Client: The target is a CopG family transcriptional regulator from Moraxella.

Target sequence: MPNLTTAKSTKARTSIALDIEKKKAIEEIARQQNRTPHYVMLEMISKGIQEAQEEAQYQEYIKNRVMRAYNEMIENGSQGVSGAEAKEIVMHKVRERLANNK

Starting binder: MKIEDFKKLAESKGLEAEIVEDKEINRIFLFIKNPKTGTVFVVIPAGIDDNEWFDLILLRSDGTIAEYVTVTADTAEKVARELLSKIAKQ

Backbone model:
Amino acid sequence: MPNLTTAKSTKARTSIALDIEKKKAIEEIARQQNRTPHYVMLEMISKGIQEAQEEAQYQEYIKNRVMRAYNEMIENGSQGVSGAEAKEIVMHKVRERLANNK
Amino acid sequence: MKIEDFKKLAESKGLEAEIVEDKEINRIFLFIKNPKTGTVFVVIPAGIDDNEWFDLILLRSDGTIAEYVTVTADTAEKVARELLSKIAKQ
């Protein structure tokens, strides 16, 4: 895999001390893929950054979805179900979700 | 934030907040309710570490679930701070 930068970007150098087990694992992965340990490390860093960014975007999307659901359900002066009824509904749903182990 | 912190946050805004345990599934539920409007919001620790992941459930006035999500603790705090303020002002 080429690195994530283009010819127009600048590179910076950073030194990382790895424990021996992680270094050996990277070297074995590189051997299996017929690649350098350096290439494997850069690819792993790029994937880690991408996954972190995707997770942050997903969490923001979920927050906005919850707020939108709230805004859409707002009811002036209406009363909800009783507290006992709400507990039964929610606890049943959670038990149901856990039972549907995927 | 821990579940007790969410409870304190809700109470600071004048909302009813109750922790309920279901020992059969090893889950604790924080039920937050605006007693004036009946709006219910539920916070449930969902991870192996009770401080890492939370289920958030928003209940409509008719008893249907409007939203059911699992989020990180940071997201749960952001949602709770914004949502509970809106619920309290409703």
């Amino acid at each position: 895999m080429p690195n994530l930068t283009t010819a127009k970007s600048t590179k910076a150098r950073t030194s990382i001390a790895l424990d021996i087990e992680k270094k050996k694992a990277i070297e074995e992965i590189a051997r299996q893929q017929n690649r350098t340990p350096h290439y494997v490390m850069l690819e792993m860093i790029s994937k880690g950054i991408q996954e972190a960014q995707e997770e942050a975007q997903y969490q923001e999307y979920i927050k906005n979805r919850v707020m939108r659901a709230y805004n859409e359900m707002i009811e002036n002066g209406s009363q909800g179900v009783s507290g006992a009824e709400a507990k039964e509904i929610v606890m049943h749903k959670v038990r149901e979700r856990l039972a549907n182990n995927k | 934030m821990k579940i007790e912190d969410f409870k304190k946050l809700a109470e600071s805004k004048g909302l009813e907040a109750e922790i309920v345990e279901d020992k059969e599934i090893n889950r604790i539920f924080l039920f937050i309710k605006n007693p004036k409007t009946g709006t219910v919001f539920v916070v449930i620790p969902a991870g192996i570490d009770d401080n890492e992941w939370f289920d958030l459930i928003l209940l409509r006035s008719d008893g249907t679930i409007a939203e059911y999500v699992t989020v990180t603790a940071d997201t749960a705090e952001k949602v709770a701070r914004e949502l509970l303020s809106k619920i309290a002002k409703q």

Consultant: All structures and outcomes here are computed, with effects judged by comparing predicted interfaces rather than by measurement.

Client: The first mutant is F31M+Q90M. Binder F31 rests on target K87 and V90, and binder Q90 hydrogen-bonds to target Y70. How does it fare?

Consultant: It is a much poorer predicted binder, with no reliable placement on the target. Methionine offers neither the flat ring nor the polar amide, and either loss could matter.

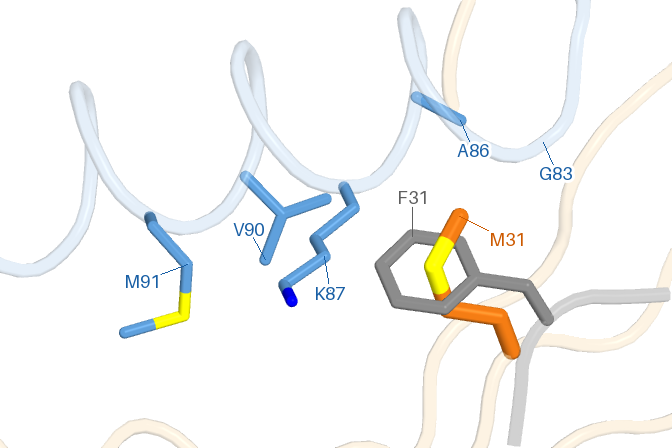
F31M beside target K87, V90 and M91, with the old side chain gray, the new one orange and target residues blue. Dashes in these pictures mark polar contacts in a single prediction; the text counts only contacts that most of the models share.

Client: What about E67H? Binder E67 lies against target R65 and V66, forming a salt bridge with the arginine.

Consultant: The calculation sees no real difference, so the start remains the best design so far. Histidine keeps both neighbors and reaches target A69, but gives up the salt bridge, which therefore seems dispensable.

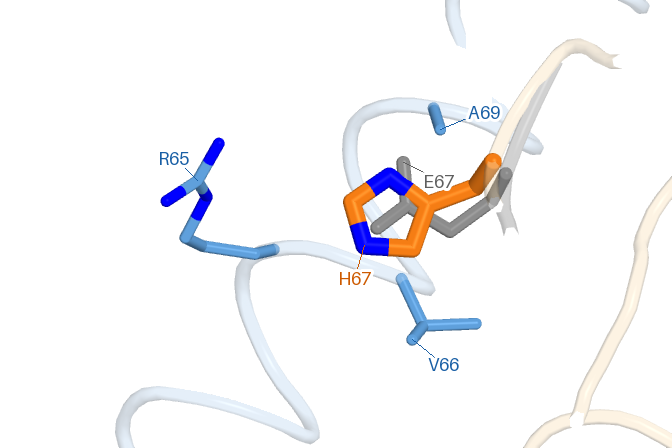
E67H with target R65, V66 and A69.

Client: Next is V40A+Q90M. Binder V40 touches target A86, and Q90 has its hydrogen bond to target Y70.

Consultant: The pair is strongly disfavored by the calculation, and its position is uncertain. Alanine may leave a gap over A86. Q90M is common to both mutants that contain methionine, but never appears alone, so its role is unresolved.

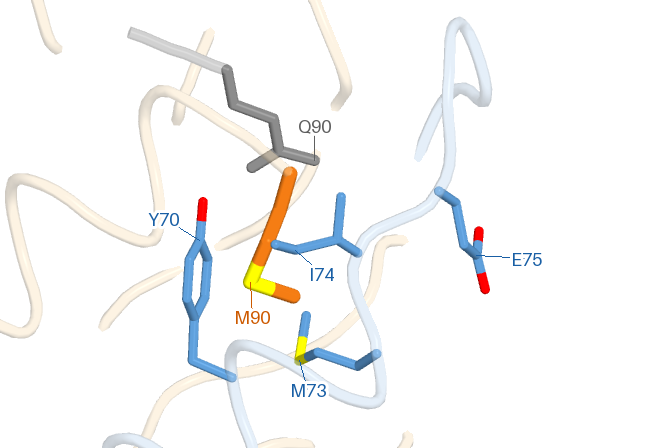
Q90M near target Y70, M73 and I74, with the mutant laid onto the earlier design's pose.

Client: And E24I+L58K? Binder E24 forms a salt bridge with target R95, while L58 sits against target A69, Y70 and M73.

Consultant: This is expected to be a far weaker binder, and no dependable arrangement emerges. It removes a charge pair and puts a charge on a greasy patch, both plausible costs.

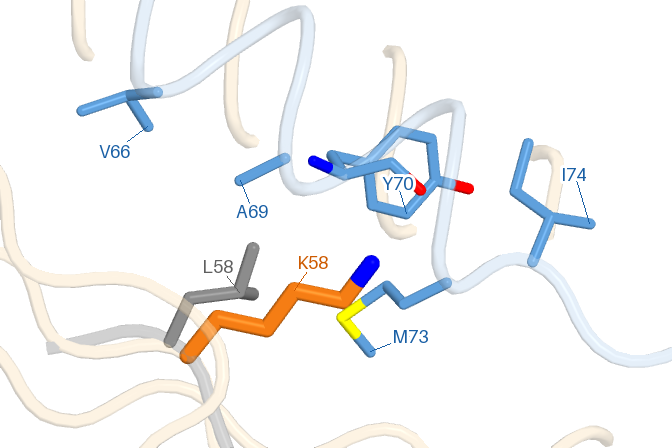
L58K near target A69, Y70 and M73, with the mutant laid onto the earlier design's pose.

Client: I57Y+L58F changes that same leucine, plus binder I57, which touches target V90.

Consultant: It is plainly inferior by the score, again without a trustworthy docking. Phenylalanine keeps position 58 hydrophobic, so greasiness may not be enough: either ring could be the wrong shape for its space.

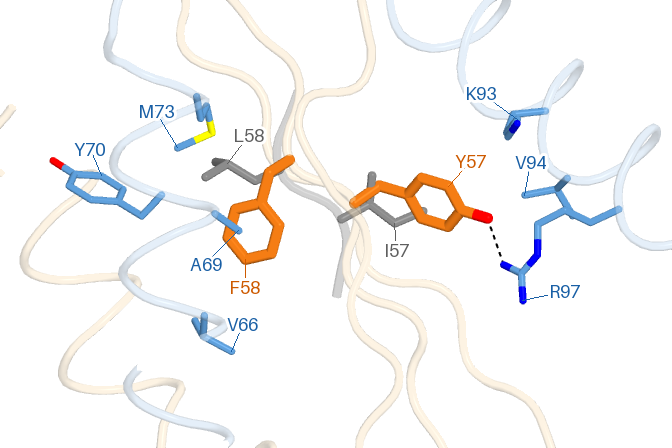
I57Y+L58F with target residues including Y70, M73 and V94.

Client: How about T39F+V69Y? Binder T39 only grazes target Y70 and M73, and V69 meets target I62.

Consultant: Together they are predicted to be very harmful, leaving the binding mode unclear. Two small, branched residues become large rings, which may crowd the target helix.

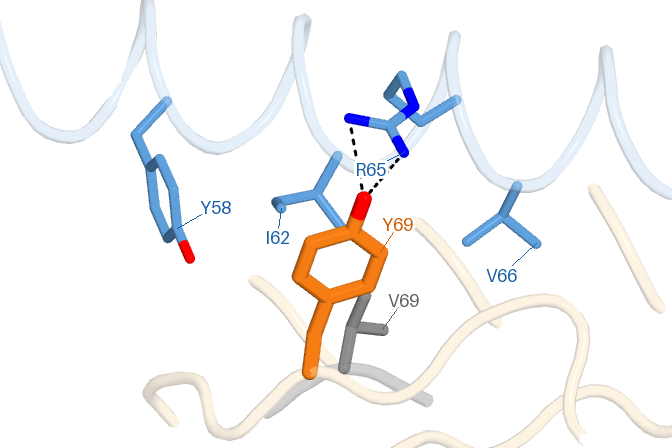
V69Y among target Y58, I62, R65 and V66.

Client: D22Y+V69Y pairs the same valine swap with one at binder D22, which touches target M91 and forms a salt bridge with R95.

Consultant: The calculation heavily disfavors it and cannot place it reliably. The repeat casts suspicion on V69Y, though removing the acid beside R95 could also be costly.

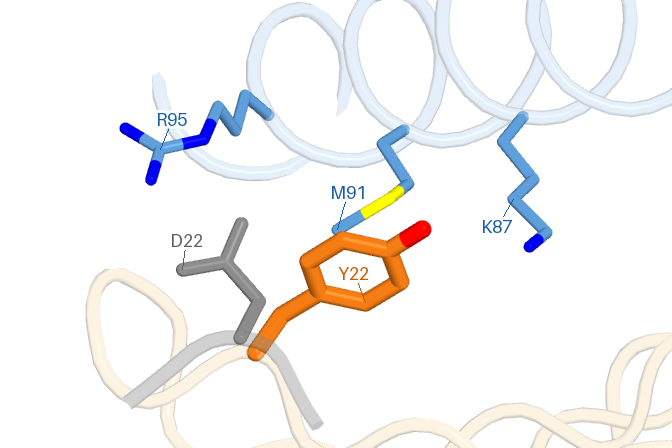
D22Y near target K87, M91 and R95, with the mutant laid onto the earlier design's pose.

Client: Then R60S+E82S. Binder R60 leans on target M73; E82 touches target M67 and pairs with the charge of K63.

Consultant: Predicted binding is much weaker, with no convincing fit. Serine is probably too short to replace either side chain's packing, and it cannot form the salt bridge.

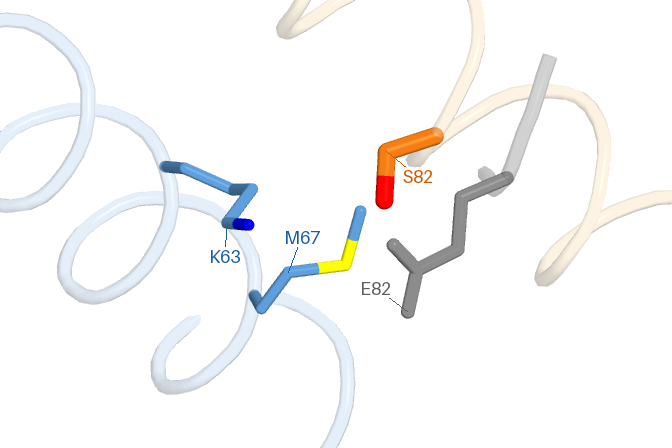
E82S with target K63 and M67.

Client: What does K33R do? Binder K33 just brushes target V81, S82 and G83.

Consultant: It is a better predicted binder and becomes the best design so far. Arginine settles against target G83, and binder F31 gains contact with target M91. This lone swap earns the credit, probably because the broad guanidinium group meets the end of the target loop better than lysine's tip.

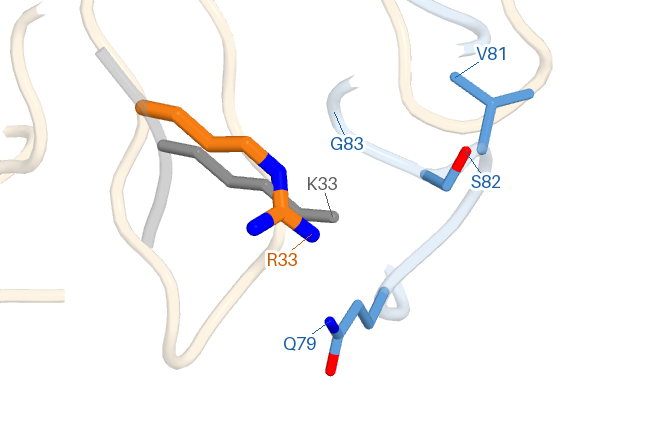
K33R beside target V81, S82 and G83.

Client: On that background comes Y68W+Q90E. Binder Y68 lies on target K93, V94 and R97, while Q90 now makes only glancing contact with target Y70 and I74.

Consultant: The mutant is superior by the score, so both swaps join the best design so far. Tryptophan keeps the same partners, and E90 packs against Y70 and hydrogen-bonds to it. The larger ring may cover the lysine and arginine stems better, and glutamate is a good hydrogen-bond acceptor, but their contributions cannot be separated.

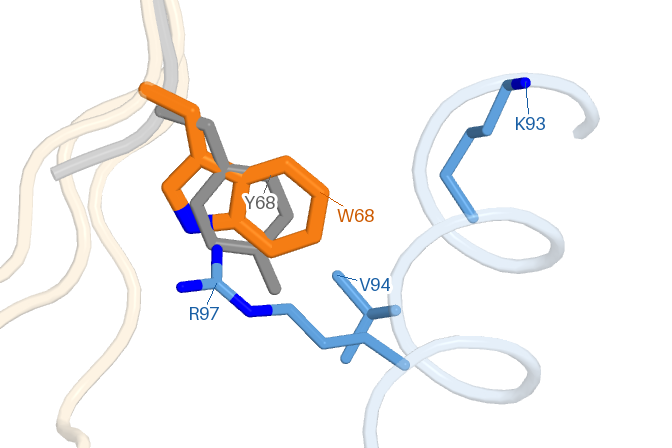
Y68W against target K93, V94 and R97.

Client: Now E24L+L58Y. Binder E24 still pairs with target R95, and L58 contacts target Y70 and M73.

Consultant: These are predicted to be very harmful. L24 touches R95 without a salt bridge. Binder Y58 adds target A69, yet binder E67 and V69 both lose target V66, suggesting that the ring displaces the neighboring strand. Lysine, phenylalanine and tyrosine at 58 all accompany losses, though always with another swap.

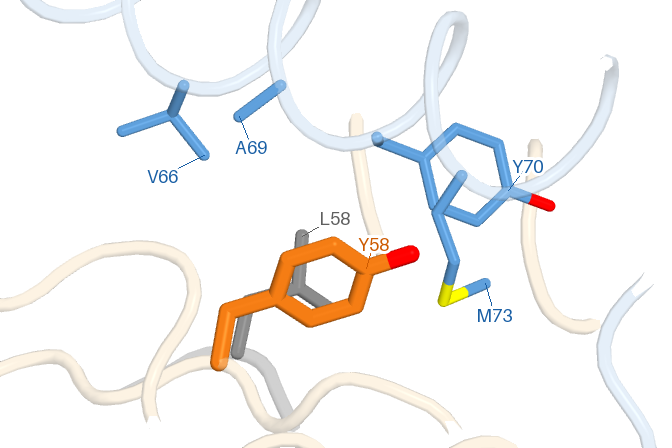
L58Y with target V66, A69, Y70 and M73.

Client: What of V69T+E82W? Binder V69 now sits on target V66, and E82 lies along target K63 and M67, with a salt bridge to the lysine.

Consultant: It is a poorer predicted binder. T69 hydrogen-bonds to target R65 instead of packing on V66. W82 reaches V66 but forfeits the salt bridge, and binder V79 and L83 lose contact with target K63 and M67, respectively. The new contacts apparently fail to repay those lost.

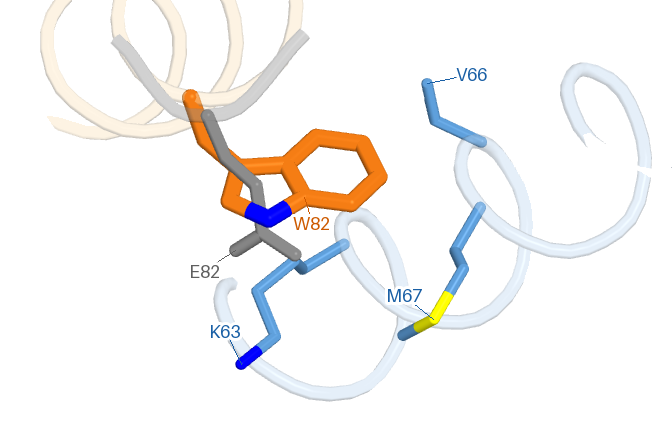
E82W against target K63, V66 and M67.

Client: Consider K78L+E82D. Binder K78 forms a salt bridge with target E60 and touches K63, the partner of binder E82.

Consultant: The pair is predicted to be harmless but no help, and is not carried forward. D82 preserves the salt bridge and packing, so a shorter acid seems sufficient. L78 rests on target Q59, perhaps offsetting the lost link to E60.

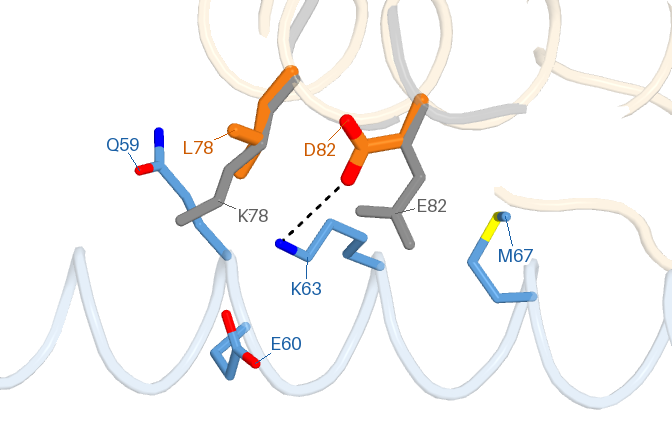
K78L+E82D with target Q59, E60, K63 and M67.

Client: And F6Y+T72D? Binder F6 has no consistent contact with the target, and T72 is only marginally in touch with target E55.

Consultant: This is favored by the calculation and becomes the best design so far. The local contacts do not explain it: Y6 still has no steady partner, and D72 brings a like charge near E55. Elsewhere, binder R33 hydrogen-bonds to the backbone of target V81, binder G38 pairs backbones with target G80, and binder F31 gains target A86. A subtle shift in seating may be responsible.

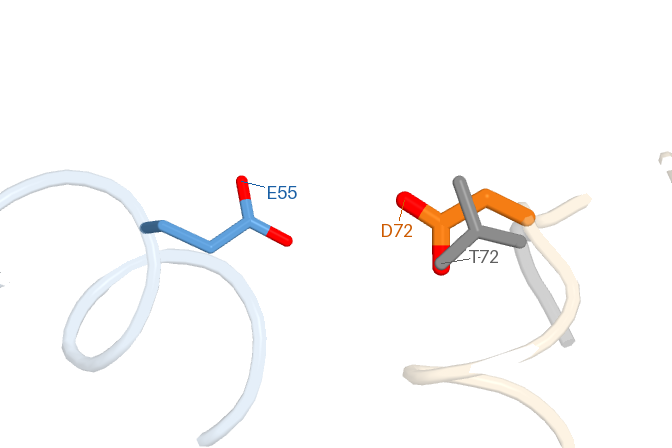
T72D beside target E55.

Client: Next, D72Q+K78R. Binder D72 is that acid near target E55; K78 touches target Q59 and K63 and pairs with E60.

Consultant: It is expected to be a weaker binder. Q72 has no lasting contact, and R78 hydrogen-bonds to Q59 in place of the E60 salt bridge. Binder R33 also loses its hold on the target loop, which may outweigh any relief of repulsion.

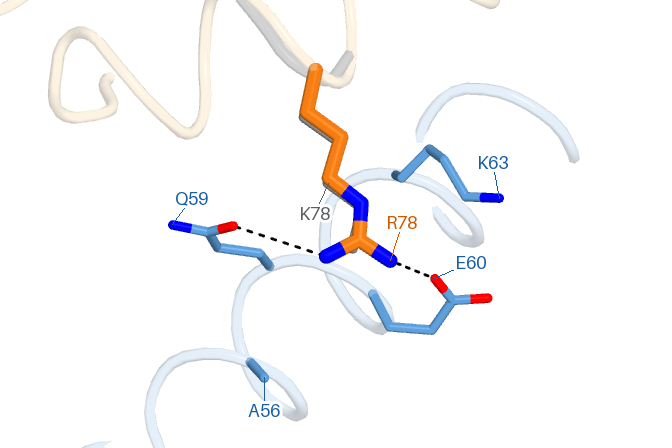
K78R with target Q59, E60 and K63.

Client: What happens with R33S+A66L? Binder R33 bonds to the backbone of target V81 and rests on S82, while A66 touches target M73.

Consultant: By the score, it is far inferior. S33 makes no steady contact, L66 still meets M73, and binder F31 loses target A86 and M91. Serine's short reach is a likely cause, consistent with the gain from K33R, although the bulkier leucine may contribute.

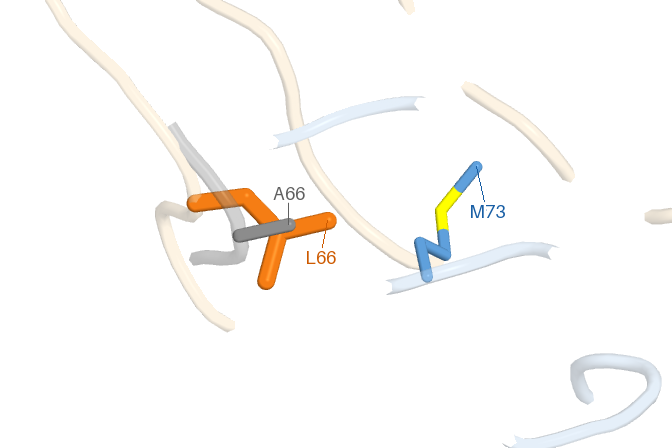
A66L beside target M73.

Client: Take D22Y+F29N. Binder D22 touches target M91 and pairs with R95, and F29 covers target V90, M91 and V94.

Consultant: The result is a much poorer predicted binder. Y22 keeps M91 but has no salt bridge, and N29 scarcely reaches V90. Binder V20 and F31 also lose M91. A small polar residue probably cannot cover this hydrophobic face, though D22Y shares the suspicion.

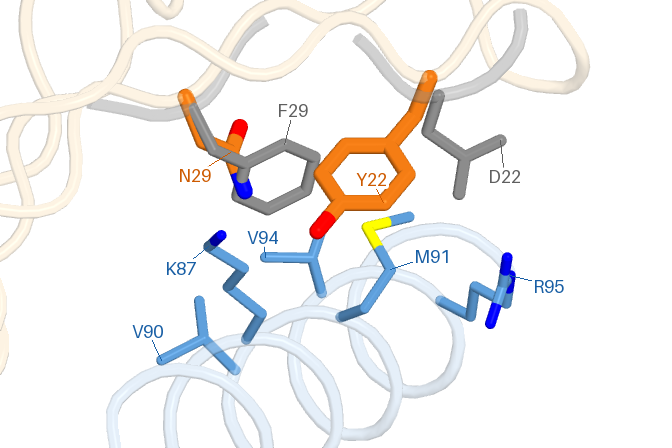
D22Y+F29N with target V90, M91, V94 and R95.

Client: How does T75V+V79F compare? Binder T75 contacts target Q59 and I62, and V79 contacts target K63 and V66.

Consultant: It is strongly disfavored by the calculation. V75 keeps only Q59, while F79 leaves both partners and merely skims target M67. Binder G38 also loses its backbone bonds to the target loop. The ring may be too large to fit between the helices, shifting the whole binder.

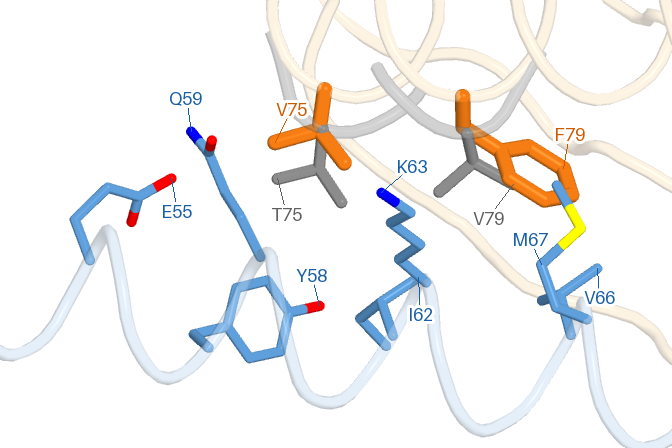
T75V+V79F with target Q59, I62, K63, V66 and M67.

Client: What about I25T+K78V? Binder I25 lies on target R95 and L98, and K78 has its contacts with target Q59, E60 and K63.

Consultant: Expected binding is plainly weaker. T25 retains both partners but offers less hydrophobic surface. V78 drops the salt bridge and hardly reaches Q59 or K63. Since the mutant with leucine at 78 held level without that bridge, reduced packing is a likelier explanation than charge alone.

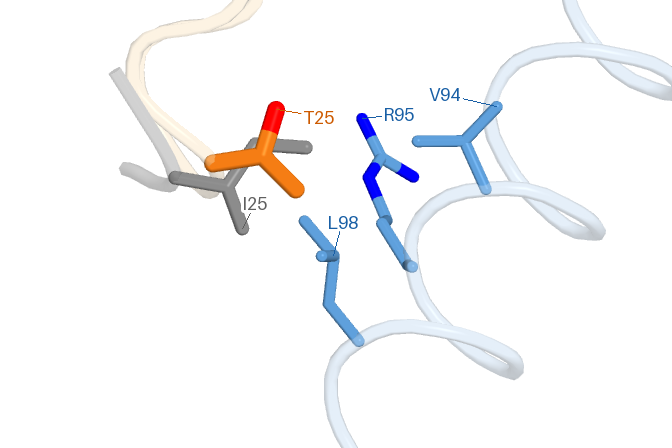
I25T near target V94, R95 and L98.

Client: Which design comes out best overall?

Consultant: The one carrying F6Y+K33R+Y68W+T72D+Q90E. It is a far better predicted binder than the start, with a confidently modelled interface.

Final binder: MKIEDYKKLAESKGLEAEIVEDKEINRIFLFIRNPKTGTVFVVIPAGIDDNEWFDLILLRSDGTIAEWVTVDADTAEKVARELLSKIAKE

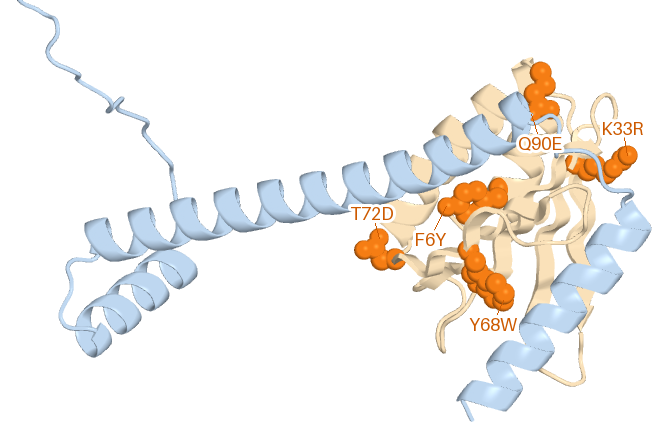
The final complex, with the target pale blue, the binder pale orange and side chains that differ from the start as orange spheres.

Client: So what does this target want from a binder?

Consultant: The predictions favor closely fitted hydrophobic cover on two helical stretches. Target A86, V90, M91 and V94 take binder F29 and F31, supported by V40 and L59, with W68 lying over target K93, V94 and R97. Target V66, M67, Y70 and M73 suit modest aliphatic side chains, such as binder L58, V69, V79 and L83.

At the target loop between those stretches, the calculation favors arginine at binder 33, the one gain traced to a single swap, and the better designs keep backbone bonds nearby. Around the edges, it appears to favor acids at binder 22 and 24 facing target R95, either acid at 82 facing target K63, and a hydrogen-bond acceptor at 90 for target Y70. The salt bridges from binder 67 and 78 look negotiable, and the gain with Y6 and D72 remains unexplained.

The predictions argue against rings at binder 58, 69 and 79, a charge at 58, small polar residues at 29 and 33, and removing the acids facing R95 or K63. Those warnings come from paired swaps, so each is an inference about the individual position.